# Fitting a helical minibinder to dephospho-CoA kinase

The target is a bacterial dephospho-CoA kinase: MLLVGLTGSIGMGKSETAKMFAKLGIPVYDADAAVHAIYEKGGAAVEPLRAEFPDAIVDDAVDRVKLSKLVLNNKDELKKLESIVHPLVGATQLQFLKDASDANAPMAVLDIPLLYETGGEARVDAVVVVSAPADVQRARVLERPGMTVEKFEQILAKQVPDADKRAKADFVVETDKGLDHAFEQVQRITEDLKSWEATVLKERLG

The starting design is a minibinder of 76 residues: SKELERRAASDGFILMLLYIMSLDQVEKMQAKIDEEGSEKKKEELKKELDEVFEKAMKFFDEFKKEFDKTKALIAQ

Predicted structure:
């Protein structure tokens, strides 16, 4: 099964593009949704975190704002949190890969934030970068409530520049010409990927 | 090589996760502000958003410190 990393800077349309892969029947791992699932009522993180961080549990679910307050500027609490959460998040991705492989999916998309910023490109067979012109990106982000030029620039400063992402990518989805144009690119990319060699999943499971 | 990169990536994992989850919370708060009809409540939500955003920036800065330390140690 081919592993496809999906990434893109803030405001480039990554969430919409992930939905386009899903429309084609391709399994998509959403790292943010996976963390939400372990933190919800009945989620795998709730009881382990209740044991160590009882004040972070509200209505039998993990309250992220309270959890972050308890660990901010506290190395010992951060280590404790990591020892609980890291294995649980890892288990969600492993289960996703097993389910997709058992369903005979020819490929799966990993929608993992900060792919290039964390060196995550080494853990996938192909990288798809979602991109738009810088003026389109800026306009999209600054229309969001509570966004300022300062906040946008702070986020951008932490990301690998879009030009560098495009240069490293195997494929680029351009999102500035409407959803239909972006979807046509996604369709073409998935057809091209059918001929690619799948090597990384076997190495990760080994 | 790959093992050294895995070690560098695992250091500060929780800080990166806290950063990502904080920015996701900002996006959810933006949706709430869009649905809110009261300008007073919008301003309260924007103030809460600012607090979550500032925490996100702190988590990333600490992640970058840990990530860079581990990469520097591996390169020696």
């Amino acid at each position: 099964m081919l592993l496809v990393g999906l990434t893109g800077s803030i405001g480039m349309g990554k969430s919409e593009t992930a939905k386009m892969f899903a429309k084609l029947g391709i399994p998509v791992y959403d790292a943010d949704a996976a963390v939400h699932a372990i933190y919800e009522k009945g989620g795998a993180a709730v009881e382990p975190l209740r044991a160590e961080f009882p004040d972070a549990i509200v209505d039998d679910a993990v309250d992220r704002v309270k959890l972050s307050k308890l660990v901010l500027n506290n190395k010992d609490e951060l280590k404790k949190l990591e020892s609980i959460v890291h294995p649980l998040v890892g288990a969600t991705q492993l289960q996703f890969l097993k389910d997709a492989s058992d369903a005979n999916a020819p490929m799966a998309v990993l929608d993992i934030p900060l792919l290039y910023e964390t060196g995550g490109e080494a853990r996938v067979d192909a990288v798809v970068v979602v991109s738009a012109p810088a003026d389109v990106q800026r306009a999209r982000v600054l229309e969001r409530p509570g966004m300022t030029v300062e906040k946008f620039e702070q986020i951008l400063a932490k990301q690998v520049p879009d030009a560098d992402k495009r240069a490293k990518a195997d494929f680029v989805v351009e999102t500035d010409k409407g959803l239909d144009h972006a979807f046509e690119q996604v369709q073409r990319i998935t057809e091209d990927l059918k001929s690619w060699e799948a090597t990384v999943l076997k190495e990760r499971l080994g | 090589s790959k093992e050294l990169e895995r070690r560098a990536a695992s250091d500060g994992f929780i800080l990166m996760l806290l950063y990502i989850m904080s920015l996701d919370q900002v996006e959810k708060m933006q949706a709430k502000i869009d649905e809110e009809g009261s300008e007073k409540k919008k301003e309260e939500l924007k103030k809460e958003l600012d607090e979550v955003f500032e925490k996100a920036m702190k988590f990333f800065d600490e992640f970058k410190k840990e990530f860079d330390k581990t990469k520097a140690l591996i390169a020696q």

The binder lays two helices across the site. Helix 1 meets a largely hydrophobic surface that includes the target's V35, L78, L81, V85, P113 and L114, and passes its charged D32 and R64. Helix 2 rests against the target's K151, Q154, I155 and K158 on one side and its S68 and L72 on the other.

Nothing here is measured in the lab: all structures and binding effects are computational predictions. Each variant makes one replacement in the best design so far, called the reference, and is compared with it.

## Helix 2 beside the target's Q154

The first variant changes E to Q at position 54, and predicted binding is preserved. The binder's glutamate has no lasting partner on the target, and the neutral glutamine only grazes Q154. A hydrogen bond also appears between the backbone of the binder's I14 and the target's E82, but brings no evident benefit. The starting design remains the reference.

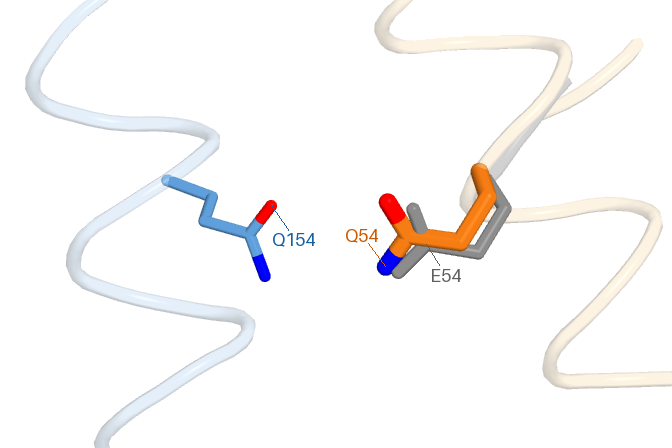
E to Q at position 54, with the old side chain in gray, the new one in orange and the target's Q154 in blue. Dashes in these pictures mark polar contacts in a single prediction; some don't hold up in repeat predictions, and the text doesn't count them.

## The hydrophobic faces of the helices

The variant with I to N at position 14 is expected to bind about as well as the reference. On helix 1, the isoleucine lies against the target's L78, L81, E82 and V85. The polar asparagine keeps only L81 and E82, and the binder's L18 loses touch with L81. The lost packing seems dispensable, but nothing is gained, so I14 stays.

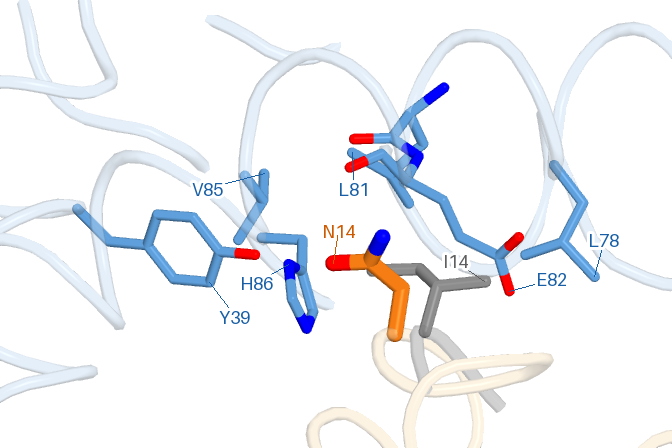
I to N at position 14, among the target's Y39, L78, L81, E82, V85 and H86.

With F to A at position 13, the binder is predicted to engage the target about as strongly as the reference does. The ring rests on the target's H86 and V89, whereas alanine just brushes E82 and H86. A large side chain at the interface apparently need not be an anchor. The reference is unchanged.

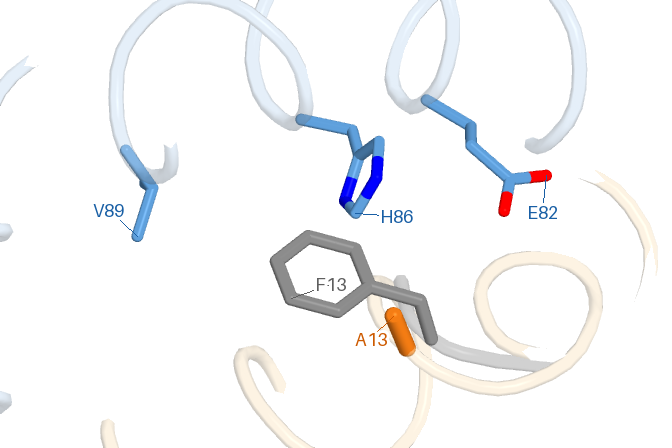
F to A at position 13, near the target's E82, H86 and V89.

Change F to D at position 53, and the binder ends up far weaker in the prediction. This helix 2 phenylalanine sits against the target's K151, Q154 and I155. With aspartate, the binder can no longer be placed reliably, so there are no new contacts to read. A negative charge might look attractive beside K151, but it probably cannot replace a ring covering I155 and the carbon stretches of the lysine and glutamine.

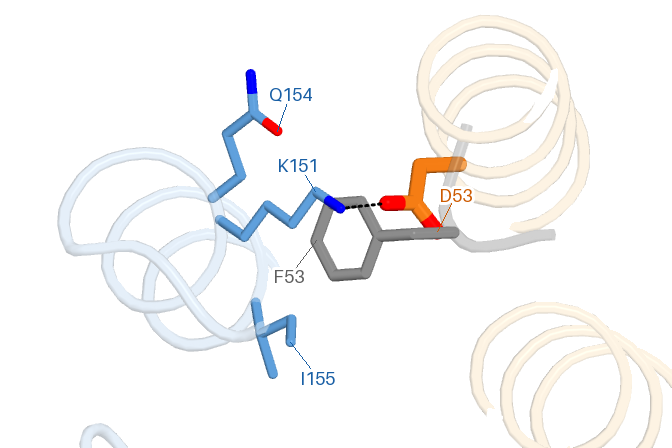
F to D at position 53, with the target's K151, Q154 and I155.

The next variant has F to I at position 53, and predicted binding is greatly diminished. Again, no dependable arrangement of the complex emerges. Isoleucine is hydrophobic, so greasiness alone does not appear to satisfy the target's K151, Q154 and I155. Together, the two replacements suggest that the ring's reach and flat shape matter, and F53 stays.

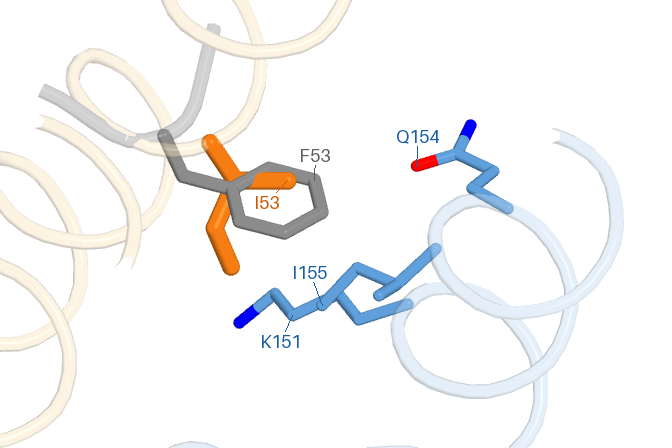
F to I at position 53, with the target's K151, Q154 and I155.

The variant with L to F at position 17 is predicted to bind less tightly than the reference. The helix 1 leucine touches the target's V35, and phenylalanine keeps that contact while adding A31. The contacts do not explain the loss, though a rigid ring may fit this spot less comfortably. The reference keeps its leucine.

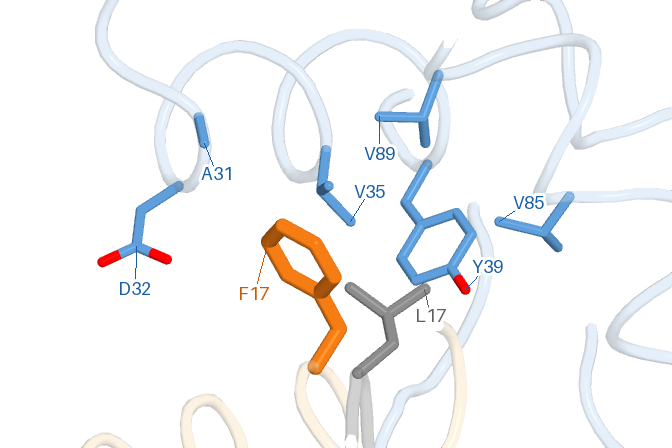
L to F at position 17, with target residues including A31 and V35.

With F to S at position 67, the binder is expected to engage the target less strongly than the reference does. This ring, late in helix 2, only skims the target's E117 and T118, and serine makes no consistent contact. Elsewhere the binder's S10 meets the target's H86 and its L23 meets I155, without making up the difference. The ring may help support the binder's own helices, and it is retained.

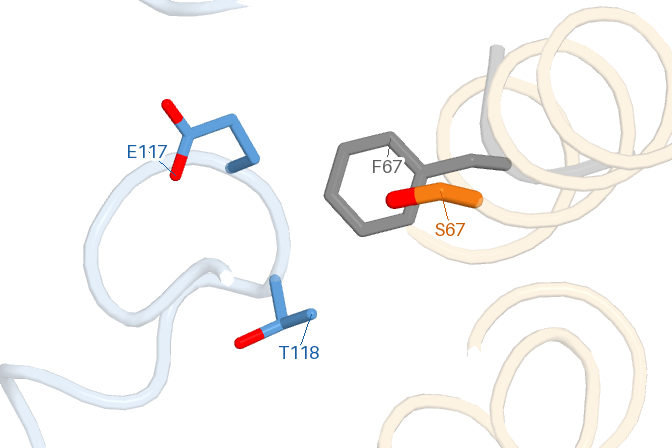
F to S at position 67, beside the target's E117 and T118.

## The charged edges of the interface

Change K to E at position 58, and the modelled binder holds on much like the reference. The lysine makes only glancing contact with the target's L72, and glutamate finds no regular partner. This helix 2 position seems too peripheral for a charge reversal to matter, and the replacement is set aside.

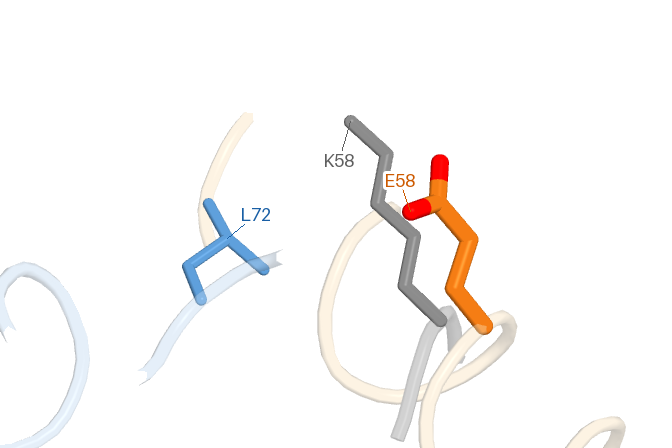
K to E at position 58, near the target's L72.

Another variant carries D to H at position 24, and computed binding is preserved. The helix 1 aspartate forms a salt bridge with the target's R64 but also sits near the negative D32. Histidine gives up both interactions and leans on D32, while the binder's K28 is no longer close to R64. Lost attraction and relieved repulsion may roughly cancel. D24 stays.

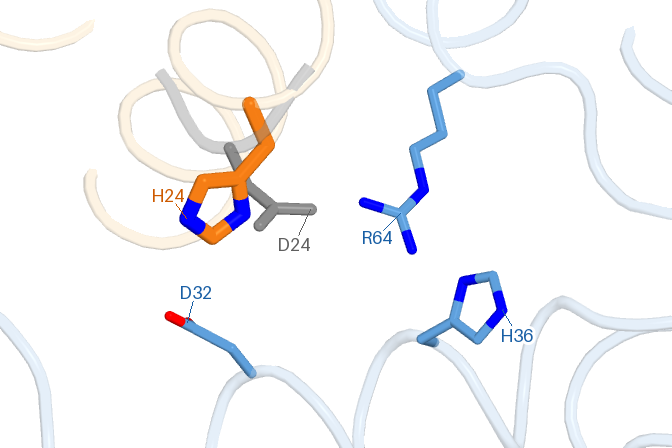
D to H at position 24, with the target's D32, H36 and R64.

The variant with K to W at position 28 is predicted to bind more tightly than the reference. Lysine puts a positive charge near the target's R64, whereas tryptophan is neutral and makes no persistent contact. Toward the start of helix 1, the binder's R6 now touches the target's R123, and its A9 touches T118. The gain plausibly comes from removing the repulsion or from this distant packing. The W28 variant becomes the reference.

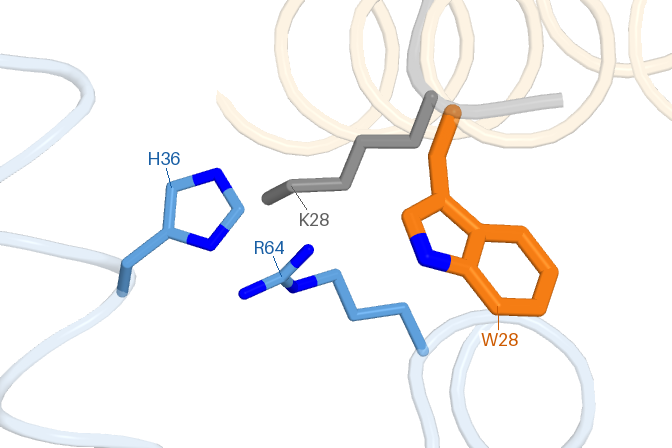
K to W at position 28, near the target's H36 and R64.

With E to K at position 66, the binder is predicted to engage the target about as strongly as the new reference. The helix 2 glutamate forms a salt bridge with the target's K75, and lysine loses it without finding another partner. Surface salt bridges often contribute little because water competes for the charges, which may be the case here. E66 is left in place.

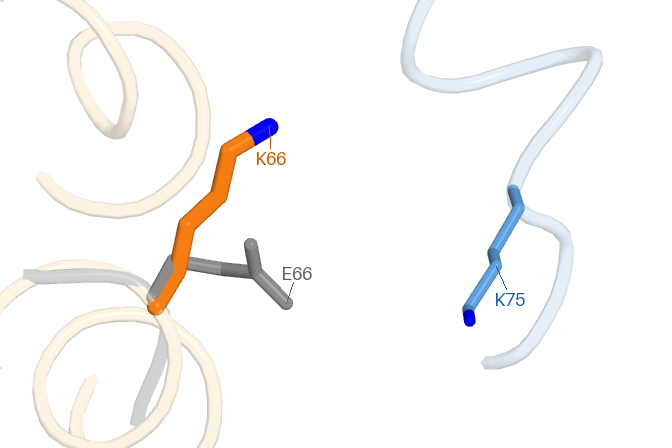
E to K at position 66, beside the target's K75.

Change D to N at position 24, and expected binding ends up much like that of the reference. The salt bridge to the target's R64 disappears, and asparagine instead rests against D32 and hydrogen bonds to it. Its amide can donate a hydrogen bond, which a charged aspartate cannot. As with histidine, this looks like an even trade, and it is not carried forward.

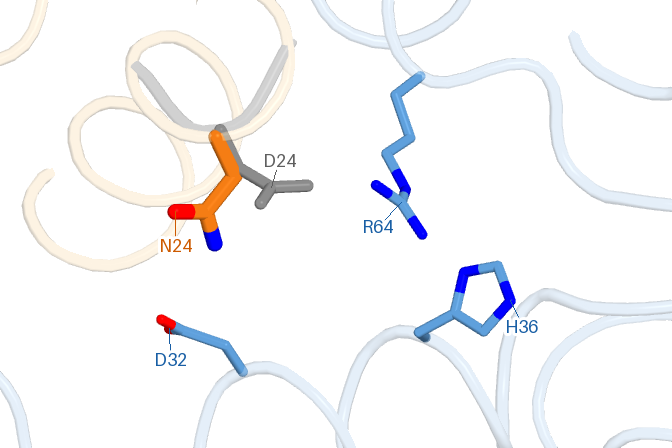
D to N at position 24, with the target's D32, H36 and R64.

In the variant with K to V at position 2, predicted binding is again preserved. The reference's lysine lies against the target's E121, and valine touches G119 and A122 as well. Broader contact at the tip of helix 1 seems to count for little, so K2 stays.

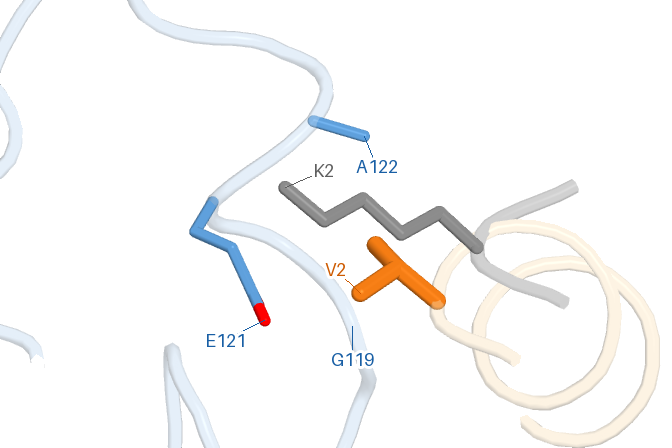
K to V at position 2, with the target's G119, E121 and A122.

## Along the target from R64 to L78

The variant with F to K at position 59 is expected to bind more tightly than the reference. The helix 2 phenylalanine sits on the target's S68 and L72. Lysine keeps L72 and extends to N74 and L78, and the binder shifts on the target. Its S10 gains a hydrogen bond to the target's E82, its F13 meets E82, and its I14 meets K79. Meanwhile, the binder's R6 leaves the similarly charged R123, and its A9 leaves T118.

Lysine's long, flexible carbon chain can lie against leucines while its charge stays in water. That may permit a better seating overall, with the benefit spread beyond this one residue. K59 joins W28 in the reference.

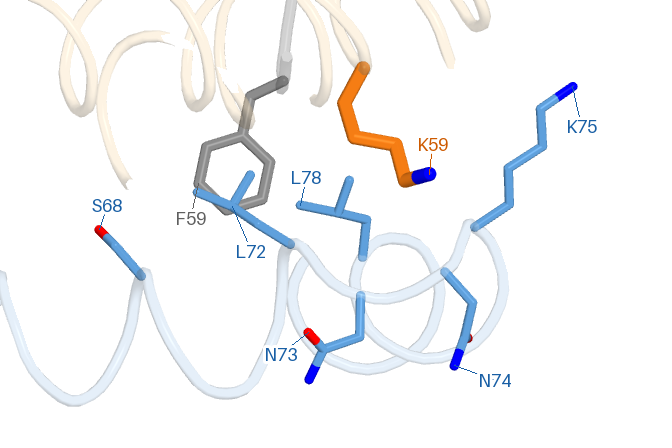
F to K at position 59, with target residues including S68, L72, N74 and L78.

With W to L at position 28, the binder is predicted to engage the target more strongly than the reference does. In the shifted arrangement, tryptophan rests on the target's R64 and V65, and leucine keeps both. The binder's Y19 gains contact with the target's I155 and its I20 with P113, although its D24 comes near the negative D32 and its V52 parts from K69.

Leucine is uncharged like tryptophan, and its smaller size may let helix 1 settle more snugly. The reference now carries L28 and K59.

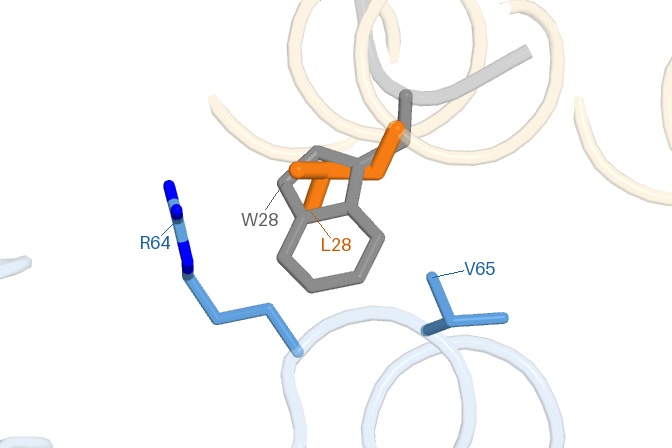
W to L at position 28, beside the target's R64 and V65.

Change K to Y at position 59, and the binder ends up with far weaker predicted binding. Tyrosine keeps the target's L72 and hydrogen bonds to S68, but gives up N74 and L78, and the binder moves again. Its I14 trades the target's K79 for L81 and V85, and its L15 loses T118. The hydrogen bond from the binder's S10 to the target's E82 disappears, while one forms from the F13 backbone.

Both aromatic residues tried here contact S68 and fare worse than lysine, which suggests that a ring encourages a less favorable seating. K59 is kept.

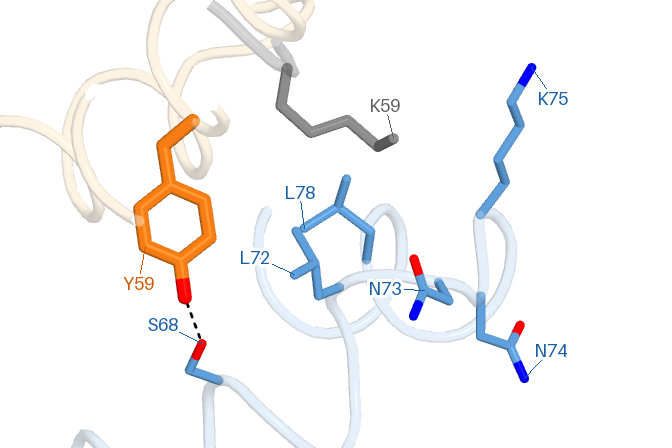
K to Y at position 59, with target residues including S68, L72, N74 and L78.

## Back beside the target's Q154

The replacement of E to Q at position 54 is now made alongside L28 and K59, and predicted binding is preserved. Glutamate only grazes the target's Q154, whereas glutamine hydrogen bonds to it. That bond may be worth about as much as the bonds to water it replaces, and the reference keeps E54.

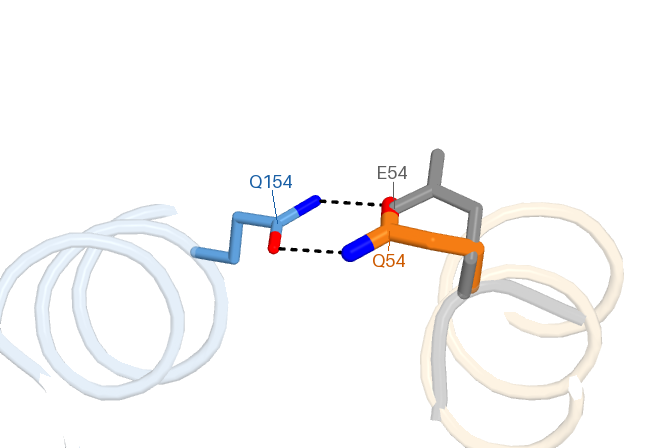
E to Q at position 54, beside the target's Q154.

## The whole interface

The best design overall is: SKELERRAASDGFILMLLYIMSLDQVELMQAKIDEEGSEKKKEELKKELDEVFEKAMKKFDEFKKEFDKTKALIAQ

It differs from the start by K to L at position 28, reached by way of tryptophan, and F to K at position 59. It is predicted to bind far better than the starting design, and its interface is modelled with confidence.

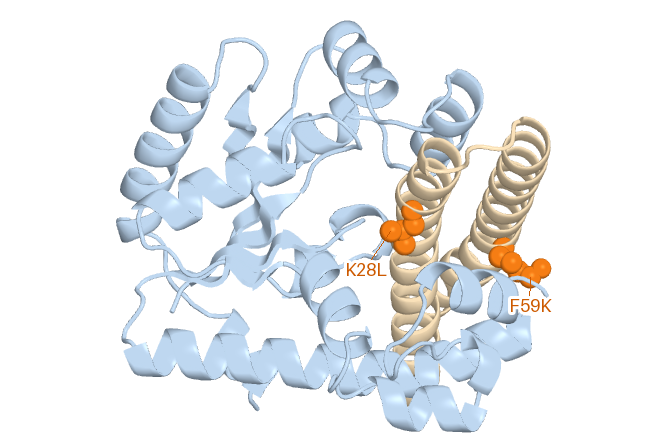
The whole final complex, with the target in pale blue, the binder in pale orange and the changed side chains, L28 and K59, as orange spheres.

On the binder's helix 2, the predictions favor phenylalanine at position 53 against the target's K151, Q154 and I155. They prefer a flexible lysine at 59, lying along the target's L72, N74 and L78, and phenylalanine over serine at 67, near T118. On helix 1, they favor leucine at 17 against the target's V35, and an uncharged side chain at 28 beside R64 and V65, where leucine does better than tryptophan.

Binder positions 2, 13, 14, 24, 54, 58 and 66 each tolerate the replacements tried, and an extra contact or hydrogen bond there brings no clear predicted gain. The choices to avoid, by these predictions, are aspartate or isoleucine at 53, an aromatic ring at 17 or 59, serine at 67, and a positive charge at 28 next to the target's R64.